# Side-chain preferences of a nanobody against a DUF3253 protein

The target was a DUF3253 domain-containing protein from Alphaproteobacteria, possibly represented here by a single domain. Its binding site comprised a helical surface and the adjoining loops.

Target sequence: MIDTNDADQNAASSGANAIGTSDPVAVDPVASVILEVLGAAKPGGFVSPEEVARAVAEARRKRNDPPDLWRRYLAAVKQQAIHLARAGEIQVLRKGQPVGDPARVKGVIRYRLPS

Starting nanobody (VHH) sequence: QVQLVESGGGLVQAGDSLRLSCAASGRISGTLYAGWFRQALGKEREFVAVIGWNLGITYYTDSVKGRFTISRDNAKNTVYLQMNSLKPEDTAVYYCARSLKIVHLPDFGESDFDYWGQGTQVTVSS

Here is the predicted structure of the unmutated complex.
Amino acid sequence: MIDTNDADQNAASSGANAIGTSDPVAVDPVASVILEVLGAAKPGGFVSPEEVARAVAEARRKRNDPPDLWRRYLAAVKQQAIHLARAGEIQVLRKGQPVGDPARVKGVIRYRLPS
Amino acid sequence: QVQLVESGGGLVQAGDSLRLSCAASGRISGTLYAGWFRQALGKEREFVAVIGWNLGITYYTDSVKGRFTISRDNAKNTVYLQMNSLKPEDTAVYYCARSLKIVHLPDFGESDFDYWGQGTQVTVSS
């Protein structure tokens, strides 16, 4: 379903398939990259939206894509980071401190896993 | 219920290669990491290799670096472990595993993985 083959698994629920498996929450492919990048960072480390957008671009890069492909993903990264932060799965930081409303933060931001 | 099924194990001589495969019986939406663990007779199960599902970033335990390569095929929902230059010390039951939650590389353990296979035996004779 998701363009990244996200797809799903356990479920637990269904009568017809018995069984399907589905994960409890479908995860947007960009959100998954945010989480994967943060999981690979040093404990307590943080990353910029650009770092994540570059990771998305490299995972999707096709032959002859321009070096600045990552710019096309920056908005999606920021949108998904807000989603994850509101769900408590990451923190959005400004000046080293978690922000109150990640959707209204301005200026230079970073992302980090909650400690 | 999704099951992970390993295949490709067997008996080989030191220096040989084997390729393990791990297929999921159904779709596992939201996989973040896939990995291989192993358990030798009488020992605790230990980490071997892990790969990030989206980015392909890999980590290996020191004793297998340069000899083992983990890979995955997202479209086939399958994970592989290519094991080259096998040694008797690599003899173990190999288990594949998947995580749907954040794994803090390299500081992770078995509790960070949500799905496990039943295991496949690899025996390396000298």

All structures and outcomes below come from computation, and none was measured experimentally. Residues are numbered sequentially along each chain, without an antibody numbering scheme.

Initially, the nanobody's CDR1 loop met target Ser32, Leu35 and Glu36, its CDR2 lay against Val33, Glu36, Val37 and Ala55, and its CDR3 reached Leu35, Gly39 and Leu113. Each trial altered the working design, the highest-ranked sequence up to that point, and was compared with it. Substitutions always refer to the binder.

## CDR1 and CDR2 along the helix

Trial 1 combined Ser29 to Arg with Tyr33 to Leu. Ser29 had no stable contact, while Tyr33 hydrogen-bonded to the backbone of target Glu36. The pair was predicted to be tolerated, without gain, and was not retained. In a shifted pose, Arg29 formed a salt bridge with target Asp6 and binder His104 reached target Ala41 and Pro43, perhaps offsetting the lost tyrosine bond.

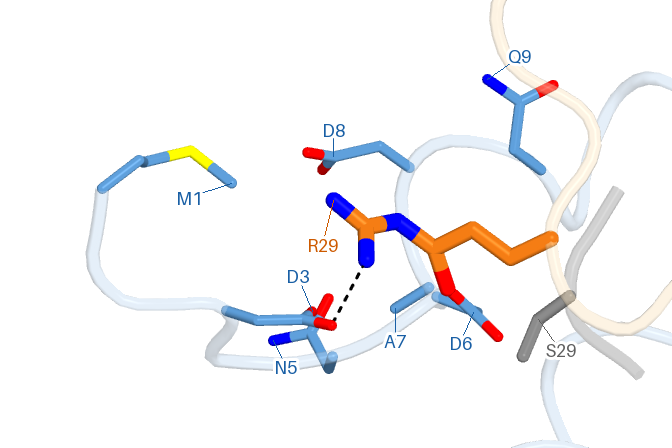
Ser29 to Arg near target Asn5, Asp6 and Asp8, with the old side chain gray, the new one orange and target residues blue. The close-ups each come from a single predicted structure, whose polar contacts are dashed; the text counts only contacts that most of the models share.

Trial 2 changed Arg27 to Gln and Leu55 to Pro. Arg27 made no lasting contact, whereas Leu55 packed against target Glu36, Val37 and Ala55 and hydrogen-bonded to Glu36 through its backbone. The variant ranked far lower and was discarded. It could not be placed reliably on the target. Proline lacks an amide hydrogen and restricts the backbone, making it the likelier cause.

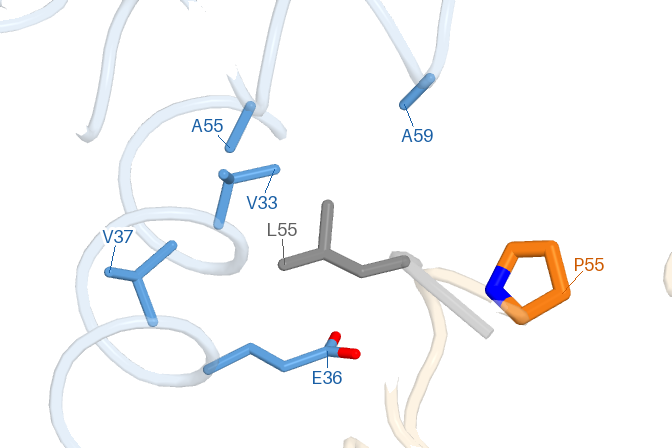
Leu55 to Pro, overlaid on the earlier pose, with target Val33, Glu36, Val37 and Ala55.

Trial 3 paired Arg27 to Gln with Gly56 to Asn, at a glycine that only grazed target Glu36. The ranking hardly moved, and the working design stood. Neither new residue engaged the target, although a shift brought binder Ile57 onto target Ala40. This tolerance of Gln27 further implicated the proline in trial 2.

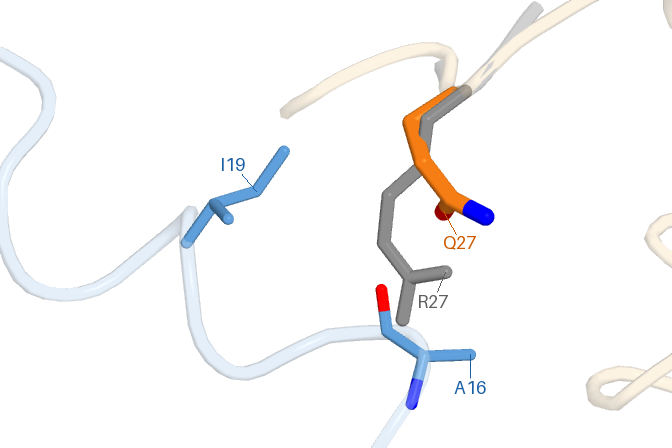
Arg27 to Gln, with the old binder overlaid on the new pose, near target Ala16 and Ile19.

Trial 4 changed the same marginal Gly56 to His. The substitution was predicted to be neutral and was not kept. Histidine found no steady partner. As the pose adjusted, binder Asn54 exchanged packing on target Val33 for Glu36, and binder Ile57 met Glu36 and Ala40. Position 56 apparently had room for a side chain but little use for one.

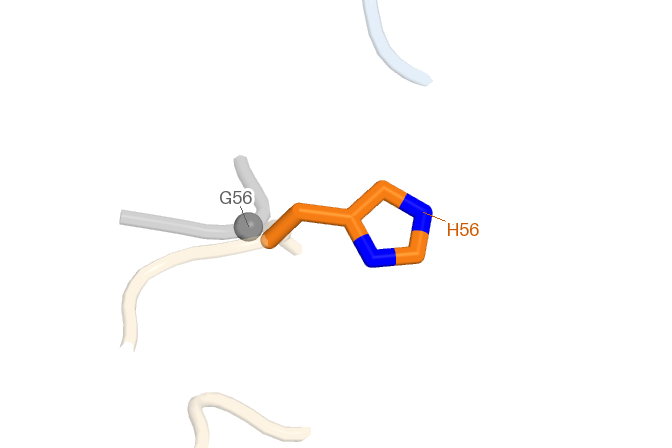
Gly56 to His, with no target residue near enough to be drawn.

Trial 5 introduced Ile28 to Thr and Gly30 to Ser, where neither original residue consistently touched the target. The calculation showed no clear preference, so both were dropped. The pose moved, but Thr28 remained free and Ser30 merely brushed target Val27, suggesting that these positions were peripheral.

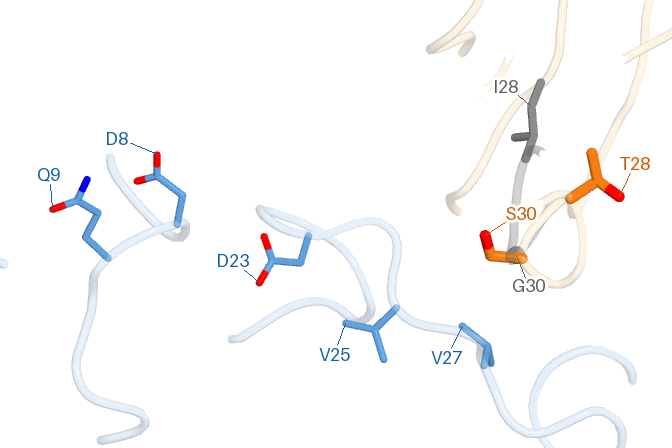
Ile28 to Thr and Gly30 to Ser near target Asp23, Val25 and Val27.

Trial 6 joined Ser29 to Ala, at a position without stable contacts, to Leu55 to Phe, at the leucine resting on target Glu36, Val37 and Ala55. The pair was predicted to be severely damaging and was rejected. No dependable pose emerged. Since position 29 had accepted arginine, the more plausible explanation was that the rigid aromatic ring did not fit the leucine's space.

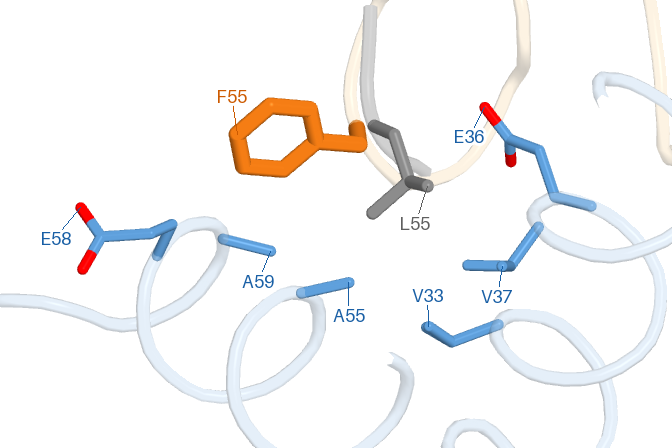
Leu55 to Phe, overlaid on the earlier pose, with target Val33, Glu36, Val37 and Ala55.

Trial 7 changed Leu32, which packed against target Ser32 and Leu35, to Phe. The variant ranked about level and was not adopted. The ring kept only the Leu35 contact, so its extra bulk seemed to add nothing.

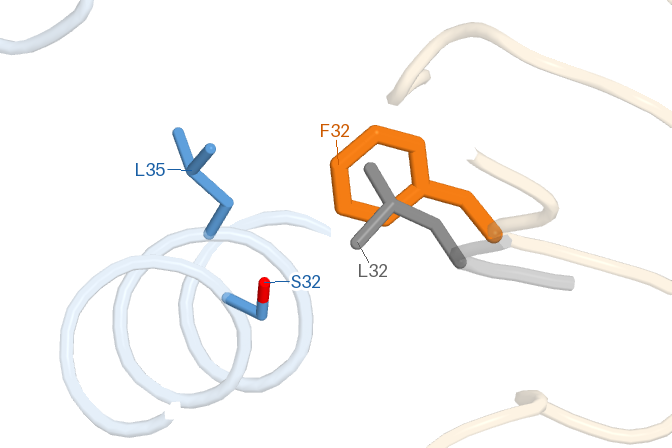
Leu32 to Phe beside target Ser32 and Leu35.

Trial 8 changed the same Leu32 to Met. This was predicted to be tolerated, again leaving the working design unchanged. Methionine preserved the leucine's contacts and reached target Glu36, while a shift placed binder Ile57 on target Ala40. The position appeared to accept hydrophobic side chains of varied shape.

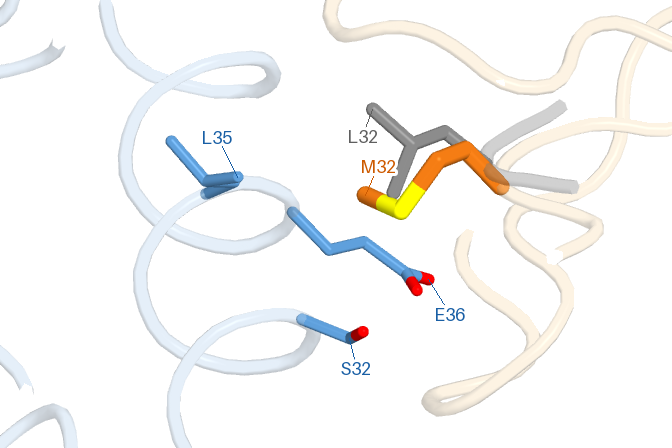
Leu32 to Met beside target Ser32, Leu35 and Glu36.

Trial 9 combined Gly52 to His with Tyr115 to Lys in CDR3. Gly52 lay just within reach of target Glu36, and Tyr115 had no regular contact. The pair was strongly disfavored by the calculation and was abandoned. The binding pose became uncertain. Histidine may have crowded the space around Glu36, or lysine may have unsettled CDR3; the two effects could not be separated.

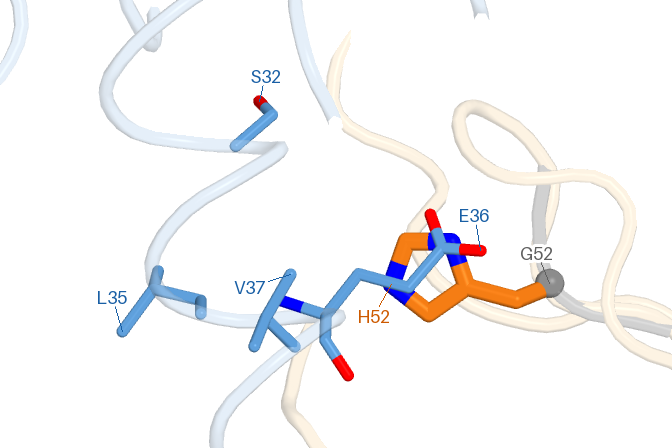
Gly52 to His, overlaid on the earlier pose, with target Ser32, Leu35, Glu36 and Val37.

Trial 10 changed Asn54 to Ala. The asparagine packed on target Val33 and hydrogen-bonded to Glu36 through both side chain and backbone. The substitution was predicted to strengthen binding and entered the working design. Alanine kept the backbone bond and packed on target Ser32 and Val33. In the shifted pose, the backbones of binder Gly56 and Ile57 also bonded to Glu36, although binder Leu32 left target Leu35. The smaller side chain probably let CDR2 close around the glutamate, whose carboxylate is well suited to accepting bonds from backbone amides.

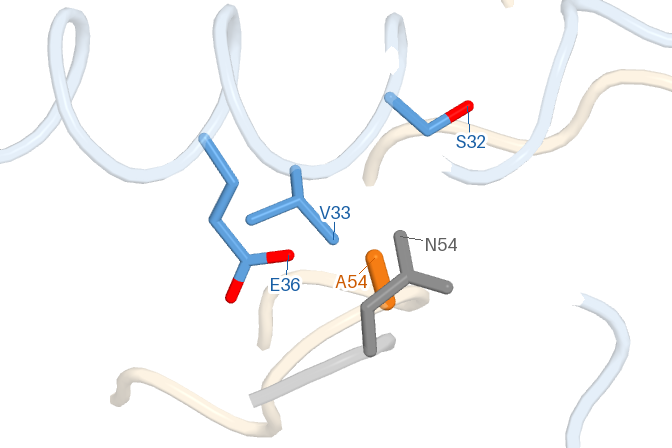
Asn54 to Ala among target Ser32, Val33 and Glu36.

## CDR3 and the neighboring loops

Trial 11 introduced Ile102 to Met and Pro106 to Ser. Ile102 packed against target Leu35 and Leu113, while Pro106 had no persistent contact. The variant ranked higher, and both substitutions were carried forward. Met102 retained the leucine contacts, and Ser106 skimmed target Pro43. With the pose shifted, binder His104 bonded to the backbone of target Ala41, binder Leu32 moved from target Ser32 to Leu35, and binder Leu55 lost target Ala55. A more flexible side chain or a freer loop could each have improved the fit.

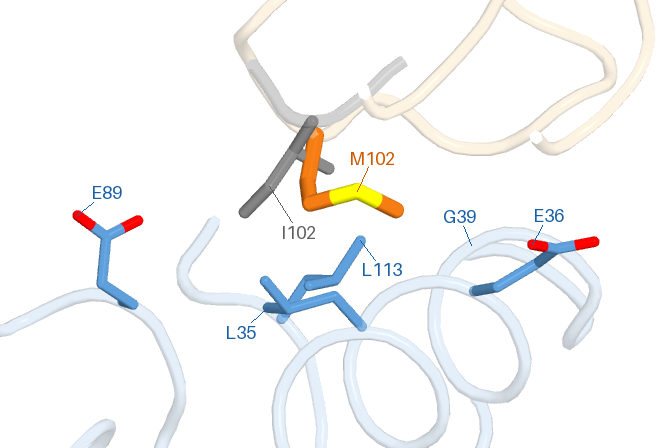
Ile102 to Met among target Leu35, Glu36, Gly39 and Leu113.

Trial 12 paired Ser29 to Asp with Leu55 to Pro. Ser29 now lightly touched target Pro24, Val25 and Ala26, and Leu55 packed on target Val33 and Glu36 while keeping its backbone bond. Binding was predicted to weaken greatly, and the pair was set aside. As in trial 2, no trustworthy pose was obtained, pointing to the shared proline, though Asp29 may have contributed.

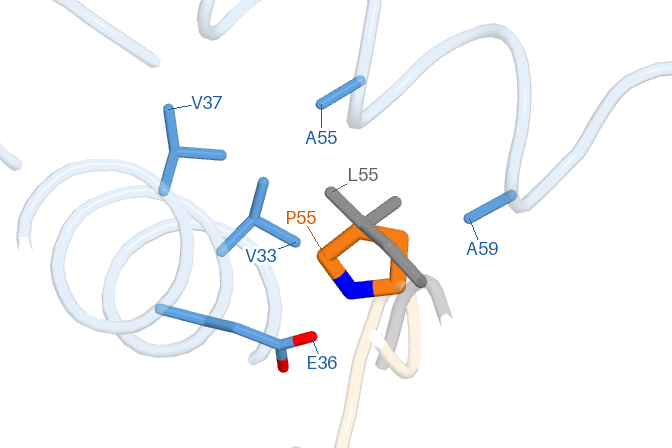
Leu55 to Pro with target Val33, Glu36, Val37 and Ala55.

Trial 13 changed Leu105 to Phe. The leucine packed on target Ala40 and formed a backbone-to-backbone hydrogen bond with Gly39. The substitution was predicted to be advantageous and was retained. Phenylalanine preserved these interactions and also packed on Gly39, while the backbone of binder Trp53 gained a bond to target Glu36. Glycine and alanine leave a low surface, which a flat ring probably covered better.

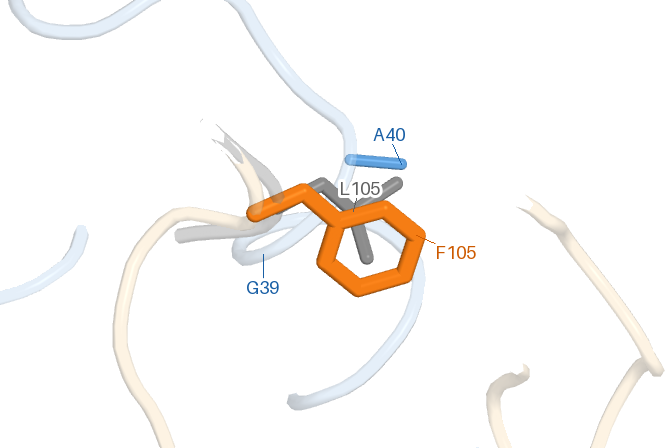
Leu105 to Phe against target Gly39 and Ala40.

## The helix face and the interface rim

Trial 14 changed Ala54 to Asn, restoring the original residue where alanine packed on target Ser32 and Val33 and bonded to Glu36 through its backbone. The reversion was expected to hurt substantially, so alanine stayed. Asn54 kept only the backbone bond, and binder Met102 lost a contact with target Gly39. The close-fitting interface apparently had little room for the larger, polar side chain.

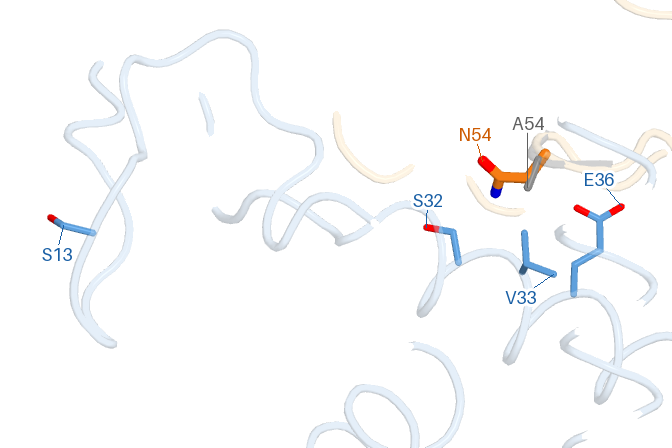
Ala54 to Asn among target Ser32, Val33 and Glu36.

Trial 15 combined Tyr33 to Leu with Asp107 to Asn. Tyr33 no longer had a stable contact, and Asp107 only grazed target Pro43. The pair was favored by the calculation and joined the working design. The pose shifted, but Leu33 remained unengaged and Asn107 marginal. These contacts did not explain the gain, and neither substitution could be credited alone.

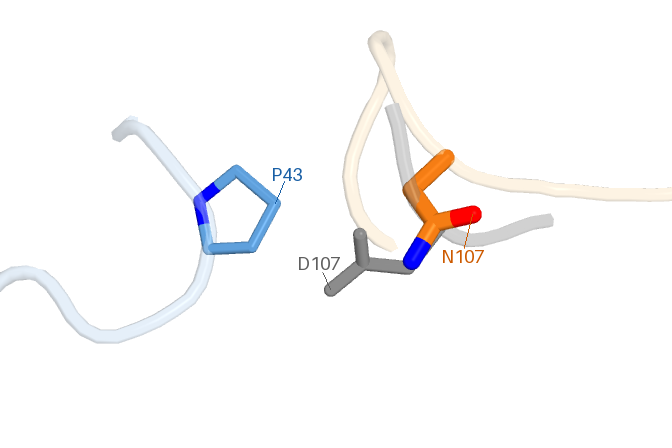
Asp107 to Asn near target Pro43.

## What the target wants from a binder

The design from trial 15 was the best overall, ranking far above the start with a confidently predicted interface. It carried Tyr33 to Leu, Asn54 to Ala, Ile102 to Met, Leu105 to Phe, Pro106 to Ser and Asp107 to Asn.

Final sequence: QVQLVESGGGLVQAGDSLRLSCAASGRISGTLLAGWFRQALGKEREFVAVIGWALGITYYTDSVKGRFTISRDNAKNTVYLQMNSLKPEDTAVYYCARSLKMVHFSNFGESDFDYWGQGTQVTVSS

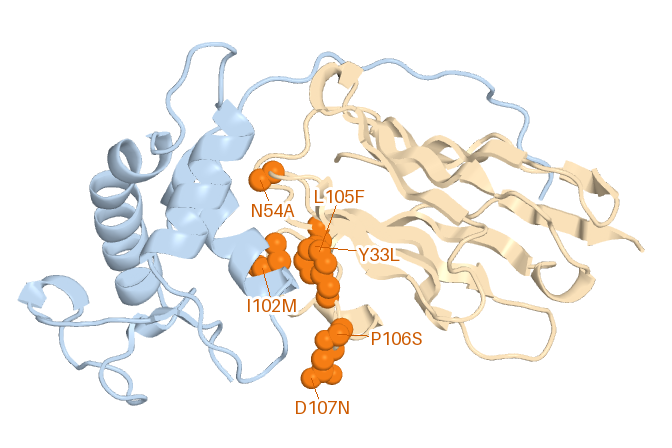
The final complex, with the target pale blue, the binder pale orange and side chains differing from the start as orange spheres.

The predictions favored a CDR2 backbone wrapped around target Glu36, hydrogen-bonding to it from binder positions 53 through 57. This arrangement was best served by a small alanine at 54, against target Ser32 and Val33, and by leucine at 55. In CDR3, they favored a hydrophobic residue such as methionine at 102 against target Leu35 and Leu113, and phenylalanine at 105 over Gly39 and Ala40. Binder His104, never varied, bonded to the backbone of target Leu38 and Ala41. Binder position 32 accepted leucine, methionine or phenylalanine against target Leu35, while the substitutions at 27, 28, 30 and 56 offered no evident benefit.

The calculations argued against asparagine at binder position 54. With less certainty, because each was tested alongside another substitution, they also argued against proline or phenylalanine at 55, and against histidine at 52 combined with lysine at 115.